# Mutating a minibinder against a carboxypeptidase regulatory-like domain

Target, from a Planctomycetaceae carboxypeptidase regulatory-like domain-containing protein: MFIRKNLVFVLMTLCGLSIGCSQSDTEPAFFADLVIVNGKVTIDGNPVSGATVNFIPADLSQSGGIGTGVTVITGDYDLITPQPGSLESQPKGIVPGSYKVTITKLQMPDGSPVPEGTDDAMAMAMNAREAIPEKYSDPEKTELLVEVDHTSPFVQNFELKRE

Starting minibinder, 80 residues: MPRELLKRRVIRARYKDDPRRSAEQIIEYYDDGTARIIIRGVDADGREYEYVYDDIPRNSPFLRALSPARILQIYALRRR

Predicted complex (target, then binder):
């Protein structure tokens, strides 16, 4: 049996630090590993507006968790890493890693957008339905796999087919 | 002045093959035009979790992206 211990005597001079307070590198320090991710979503060559893009870590124990974004009218999206707190404080980007991607868009029966401020449960009660094929929109069935590396911005486009 | 809760919606999920797991999602709508989303439960390791997304404007496109029903589907993906 062998025990190795370094007995360290702490000197009275434990103040050898009080200088060097840096304030310039700022607020997203705990997300310093985040990589900016953006891209465009099309289906049959047409931009998909108002769709939710979710990057789901293949290993859900990964730090950062799910990345999410919403496409604008041109089909462009940017990801944030949702964390507790207000929406305005959400950090941009995601942790590099392996992701399954879902792309979802609820539409009203007449094809119009779901009204602003409507959550999914309310939209379904209004007969909204998923417009994106389940091979892209269902987290159990999605065929979209992305390996995000440290390239920033990491550009990921999705050219979907309705079939 | 504290904002007033107008409406609360609760969605619960059970995991047939793992009774230790639970998931609950709550969305709260307030009179100042904002929403709050609470996602909580017990994971496969028996650990309690709670995520609170607050001050979400009702017209924000992220309200559906952070929707309790959709987030619950994503977190229901297996850890096994």
């Amino acid at each position: 049996m062998f025990i190795r211990k370094n007995l360290v005597f702490v000197l009275m001079t434990l103040c050898g630090l009080s200088i060097g307070c840096s304030q310039s590198d700022t607020e997203p320090a705990f997300f310093a590993d985040l990589v900016i991710v953006n891209g465009k979503v099309t289906i049959d060559g047409n931009p998909v507006s108002g769709a939710t893009v979710n990057f789901i870590p293949a290993d859900l124990s990964q730090s950062g968790g799910i990345g999410t974004g919403v496409t604008v009218i041109t089909g462009d999206y940017d990801l944030i890493t949702p964390q507790p707190g207000s929406l305005e404080s959400q950090p941009k980007g995601i942790v590099p890693g392996s992701y399954k991607v879902t792309i979802t868009k609820l539409q009203m029966p007449d094809g119009s957008p779901v009204p602003e401020g409507t959550d999914d449960a309310m939209a379904m009660a209004m007969n909204a339905r998923e417009a994106i094929p389940e091979k892209y929109s269902d987290p159990e069935k999605t065929e979209l796999l992305v390996e995000v590396d440290h390239t920033s911005p990491f550009v990921q486009n999705f050219e979907l087919k309705r079939e | 002045m504290p904002r007033e809760l107008l409406k609360r919606r609760v969605i619960r999920a059970r995991y047939k093959d793992d009774p230790r797991r639970s998931a609950e999602q709550i969305i709260e709508y307030y009179d100042d035009g904002t929403a709050r989303i609470i996602i909580r439960g017990v994971d496969a390791d028996g650990r309690e979790y709670e995520y609170v997304y607050d001050d979400i404007p009702r017209n924000s496109p992220f309200l559906r992206a952070l929707s309790p029903a959709r987030i619950l589907q994503i977190y229901a993906l297996r850890r096994r």

The target's site includes a largely nonpolar face (I56, I66, T68, V70, I80), a loop around P82 to G85, and an acidic stretch containing D119 and D120. The binder lays its helix across the face, while its strands meet the loop and the acidic stretch. All structures and outcomes here are computed predictions, so real binding may differ.

Each mutant is made from and compared with the baseline, the best design so far. Its mutations carry forward only if it becomes the new baseline.

## D54R and R70E

Problem: What follows from reversing both charges?

Solution: Predicted binding is reduced, and the mutant has no reliable placement. Binder D54 originally makes backbone hydrogen bonds with target G85 and L87, while binder R70 touches target T104 and hydrogen-bonds to the S137 backbone. Glutamate cannot replace arginine as a donor, which may contribute.

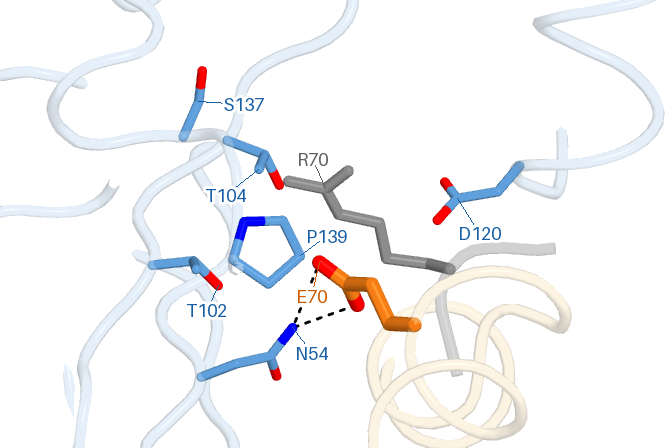
R70E near target T104, D120 and S137, with the old side chain gray, the new one orange and target residues blue. Throughout, dashed lines are the polar contacts of just the one model drawn; the description keeps to bonds found in a majority of the models.

## F62Y, L66I and P68Q

Problem: How does the binder fare with these helix mutations?

Solution: It is predicted to bind far more tightly and becomes the baseline. Where P68 has no lasting contact, Q68 meets target T52 and hydrogen-bonds to N54, T104 and D120. Binder Y62 retains target V70, I80 and L87, and binder I66 retains target P82, in a shifted pose. Trading proline for a helix-friendly polar residue plausibly helps, though no mutation is tested alone.

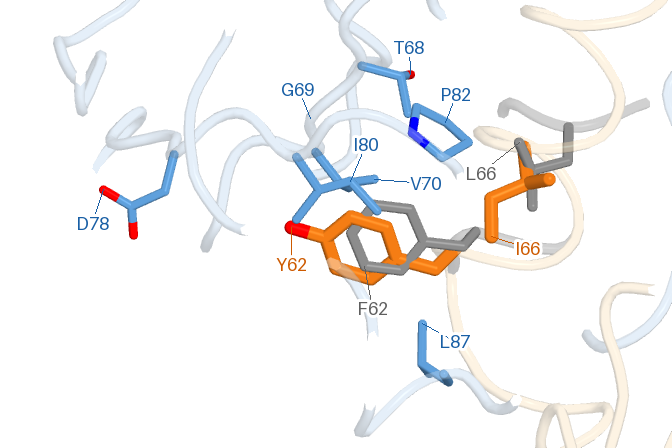
F62Y and L66I beside target V70, I80, P82 and L87.

## Y29P, V52L and L63Y

Problem: What happens when two strands and the helix change together?

Solution: The combination is predicted to be very harmful, leaving the pose uncertain. In the baseline, binder Y29 hydrogen-bonds to target D119, V52 pairs its backbone with target G85, and L63 rests against target G117. Proline removes the Y29 hydroxyl and may also distort its strand.

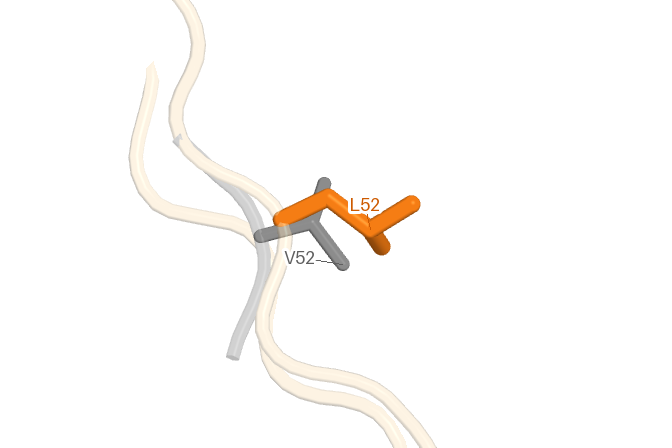
V52L, laid onto the earlier design's pose, with no target residue near enough to draw.

## R64Y and A65L

Problem: What do tyrosine and leucine do at these neighboring helix positions?

Solution: They are predicted to weaken binding greatly, and no dependable complex emerges. Binder R64 lies along target T118 to D120 and forms a salt bridge with D120, which tyrosine cannot reproduce. Binder A65 grazes target T52, N54, T68 and V70, so leucine may be crowded there.

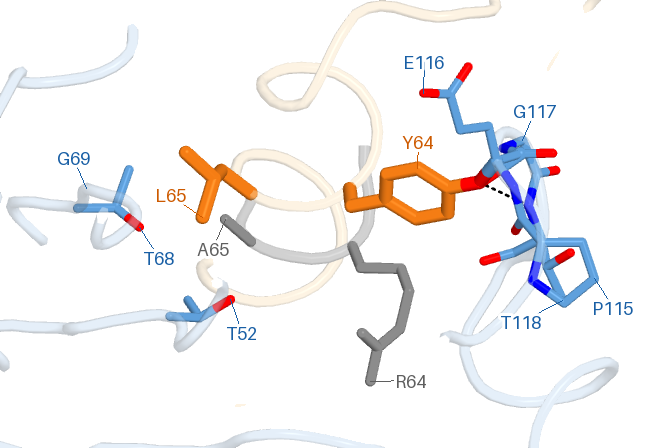
R64Y and A65L near target T52, T68, G117 and T118.

## P61F and Y62L

Problem: What is the effect of moving the aromatic ring one position earlier?

Solution: Predicted binding is sharply reduced. Binder F61 touches target V70 just as proline does, but L62 loses V70, keeping target I80 and L87. Binder Q68 also leaves target T52. Leucine may cover this nonpolar face less fully than a broad ring.

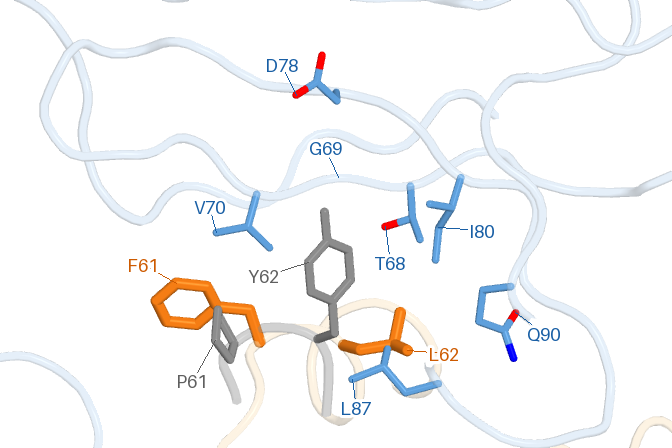
P61F and Y62L beside target V70, I80 and L87.

## Y62D and Q68N

Problem: How do these shorter polar side chains compare with the baseline's?

Solution: The mutant is predicted to bind far more weakly and cannot be placed with confidence. Aspartate puts a charge where binder Y62 meets target V70, I80 and L87, probably a costly place to shed water. Asparagine may also fall short of Q68's hydrogen-bond partners, target N54, T104 and D120.

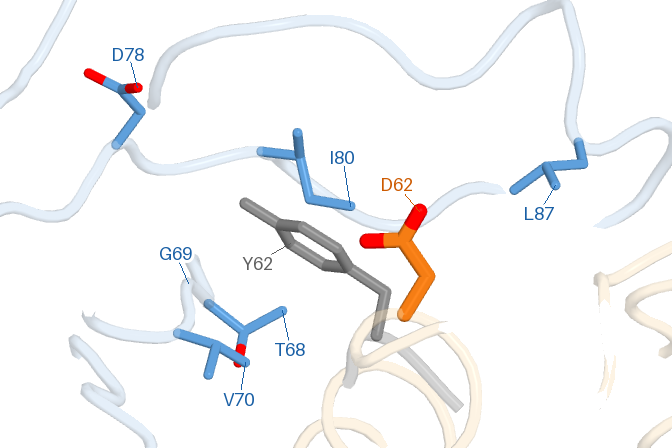
Y62D near target V70, D78, I80 and L87.

## Y51V, D55Y and A76Q

Problem: What comes of these strand, loop and helix mutations?

Solution: Together they are predicted to be harmful. Binder V51 keeps tyrosine's contact with target P84, and position 55 still only brushes target S86 and L87. Binder Q76 engages target I56 and L60, whereas alanine just skims L60. These contacts do not explain the decline.

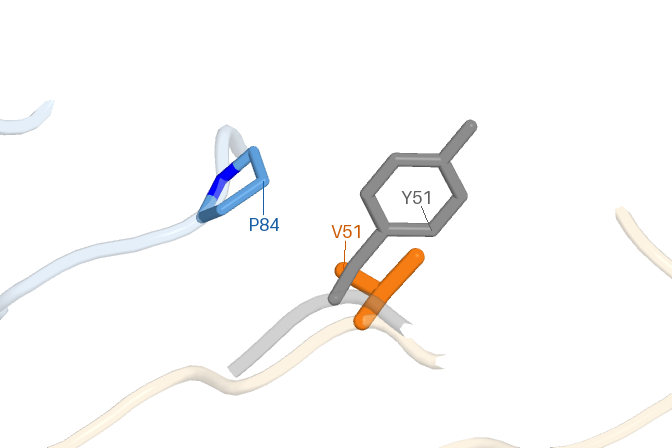
Y51V beside target P84.

## R9Y and A69F

Problem: How does the interface respond to two added aromatic rings?

Solution: The pair is predicted to weaken binding substantially. Binder Y9 keeps target M122 but gives up arginine's salt bridge to D119, and F69 loses alanine's contact with target I66. The pose moves, breaking the bridge from binder R64 to target D120. Phenylalanine may be too bulky for the helix to sit as before.

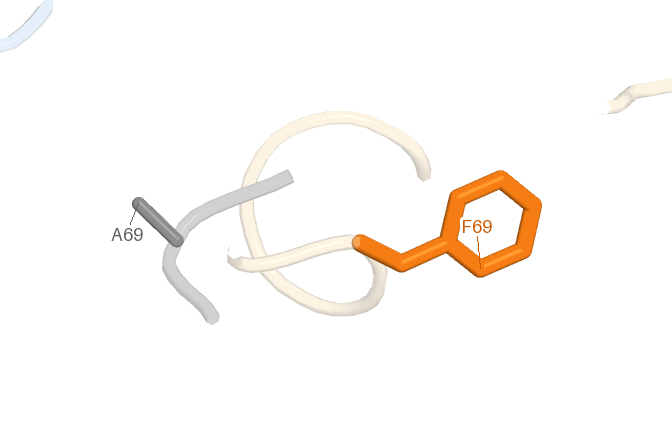
A69F, with the old binder laid onto the new pose and no target residue near enough to draw.

## R70H and Q73E

Problem: Does making the helix less positive matter here?

Solution: Predicted binding is essentially unchanged, and the baseline stays. Binder R70 and Q73 only graze target I66; E73 still does, while H70 has no stable partner. Binder Y75 gains a hydrogen bond to target E140. Both mutated positions appear peripheral in this pose.

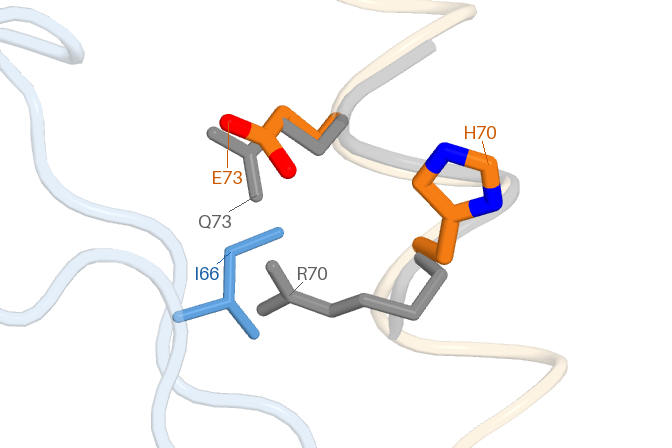
R70H and Q73E near target I66.

## R9T and I27V

Problem: What happens with smaller strand residues facing the acidic stretch?

Solution: Predicted binding is improved, making this mutant the baseline. Binder T9 replaces arginine's salt bridge to target D119 with a hydrogen bond and touches A121 as well as M122. Binder V27 keeps isoleucine's contact with D119. As the pose shifts, binder I11 reaches target D120 and binder Q25 hydrogen-bonds to it, though some contacts elsewhere go. Shorter side chains may let the sheet approach more closely.

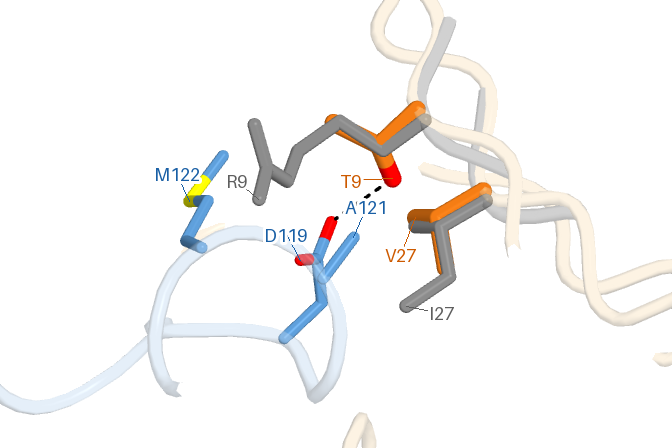
R9T and I27V beside target D119, A121 and M122, with the old binder laid onto the new pose.

## R12M and P57V

Problem: What is the result of mutating this strand arginine and loop proline?

Solution: The mutations are predicted to be strongly harmful. Neither residue at binder position 12 holds a target contact, and V57 loses only proline's glancing touch on target L87. The pose shifts, but these contacts leave the large effect unexplained.

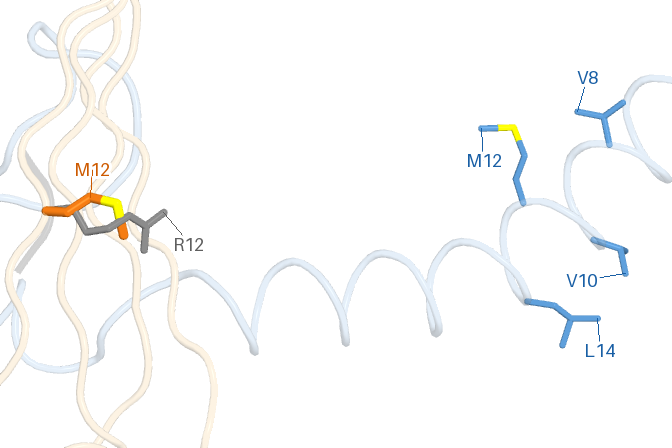
R12M with target V8, V10, M12 and L14.

## Q25I and Y29L

Problem: How do aliphatic side chains fare at these strand positions?

Solution: This mutant is predicted to bind much more weakly. Binder Q25 and Y29 hydrogen-bond to target D120 and D119, respectively; I25 makes no lasting contact and L29 scarcely reaches D119. Binder T9 also loses its bond to D119 in the altered pose. The target's carboxylates seem to favor donors, which neither new side chain supplies.

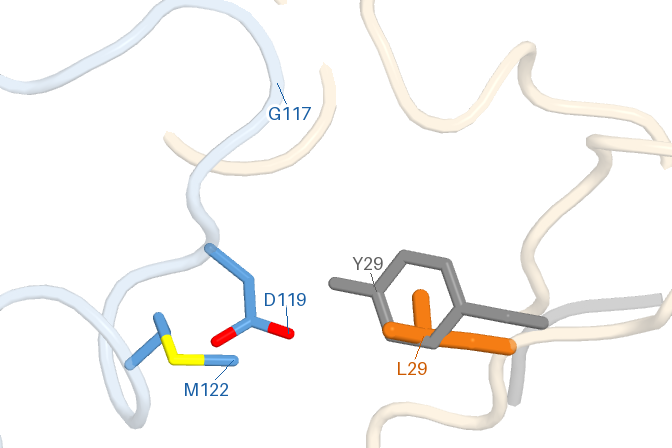
Y29L near target G117, D119 and M122.

## T9H and A69M

Problem: What does enlarging these two residues do?

Solution: It is predicted to weaken binding. Binder H9 retains target A121 and M122 but loses threonine's hydrogen bond to D119. Binder M69 keeps target I66 and exchanges T68 for P82. With the pose shifted, binder I11 and Q25 leave target D120, suggesting that added bulk displaces the sheet.

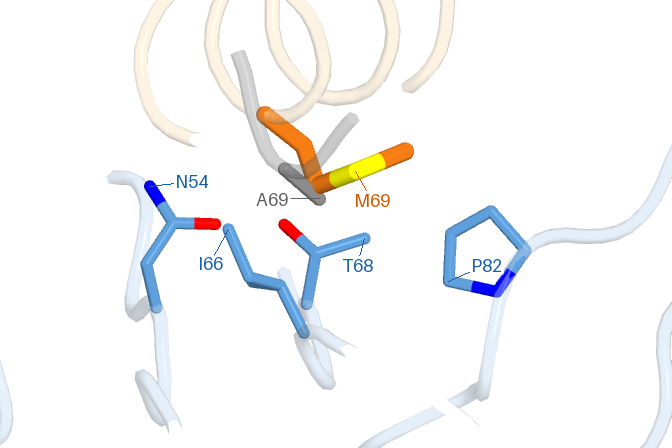
A69M among target N54, I66, T68 and P82.

## R12D, A69L and R70K

Problem: How does a strand charge reversal combine with these helix mutations?

Solution: Predicted binding is greatly reduced. Binder position 12 still lacks a steady partner, and K70 loses arginine's faint contacts with target P82 and P84. Binder L69, like methionine, trades target T68 for P82. The binder moves, separating its Q25 from target D120 and its Y62 from target L87. Bulk at 69 is again a suspect, though never isolated.

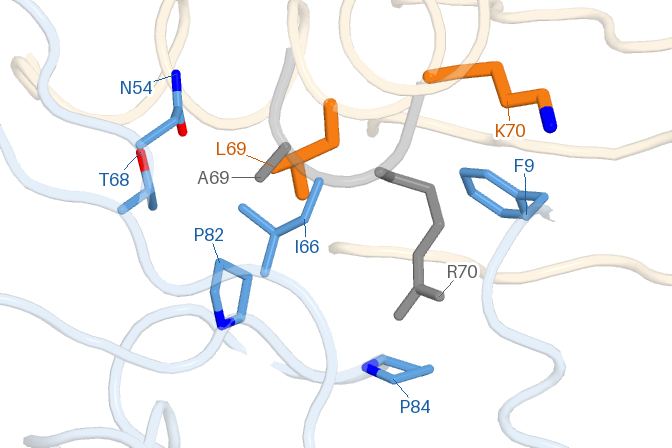
A69L and R70K near target I66, T68, P82 and P84.

## P61V and I71E

Problem: What follows when the helix gains a valine and a glutamate?

Solution: The pair is predicted to be very harmful. Binder V61 preserves proline's contact with target V70. Binder I71 has no regular partner, but E71 brings negative charge close to target D120. Repulsion could explain why the pose changes and binder I11 and Q25 both lose D120.

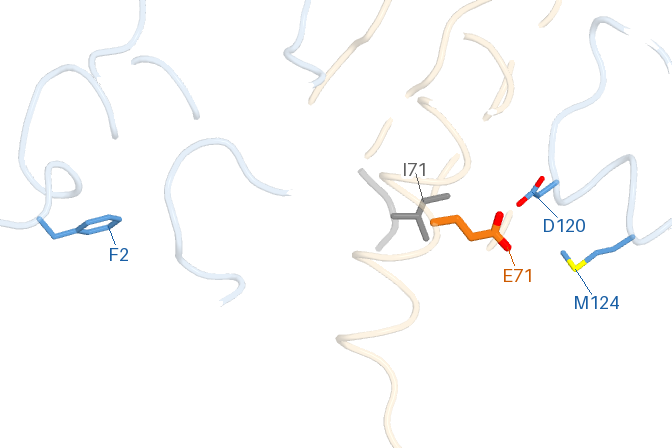
I71E with target F2, D120 and M124.

## Y15F and A76M

Problem: What comes of removing a loop hydroxyl and lengthening a helix side chain?

Solution: These mutations are predicted to strengthen binding, and both are kept. Binder position 15 has no steady target contact before or after. Where A76 merely brushes target L60, M76 settles against target I56, and binder L72 gains target I66 as the pose adjusts. Wider nonpolar coverage is a plausible reason, although Q76 also reaches I56 in a mutant predicted to bind more weakly, and Y15F may contribute.

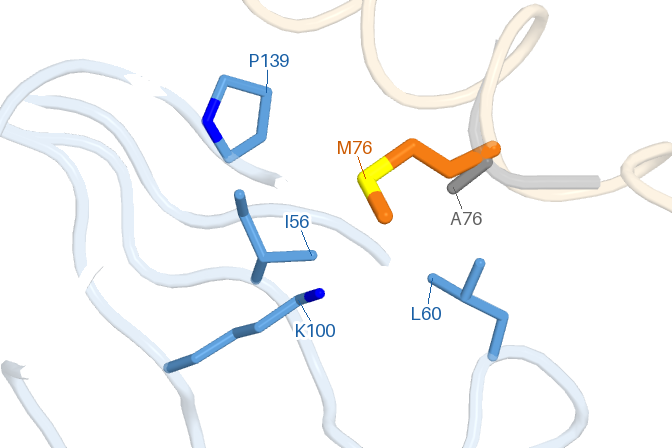
A76M near target I56, L60, K100 and P139.

## The resulting design

The best design overall carries R9T, Y15F, I27V, F62Y, L66I, P68Q and A76M. It is predicted to bind far more tightly than the start, with a confidently modelled interface.

Final sequence: MPRELLKRTVIRARFKDDPRRSAEQIVEYYDDGTARIIIRGVDADGREYEYVYDDIPRNSPYLRAISQARILQIYMLRRR

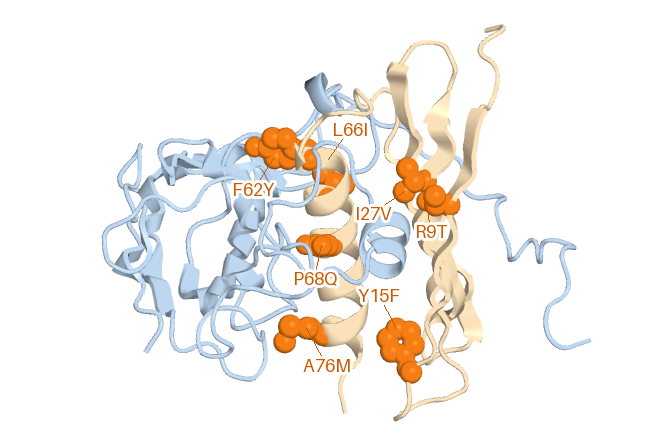
The whole final complex, with the target pale blue, the binder pale orange and side chains that differ from the start as orange spheres.

## What this target wants from a binder

Because mutations come in groups, preferences at single positions are inferences. On the nonpolar face, the predictions favor an aromatic residue at binder position 62 against target V70, I80 and L87, with aliphatic or methionine side chains at binder 66, 72 and 76. Small alanines at 65 and 69 appear to let the helix lie close. Alongside, the backbones of binder V52 and D54 hydrogen-bond to target G85.

At the acidic stretch, the predictions favor hydrogen-bond donors: binder T9 and Y29 for target D119, and binder Q25, Q68 and positively charged R64 for target D120. Compact residues at binder 9 and 27 seem to suit this arrangement.

The predictions argue against removing those donors, placing an acid at binder 71 near target D120, replacing the ring at 62 with leucine or aspartate, or enlarging binder positions 65 and 69.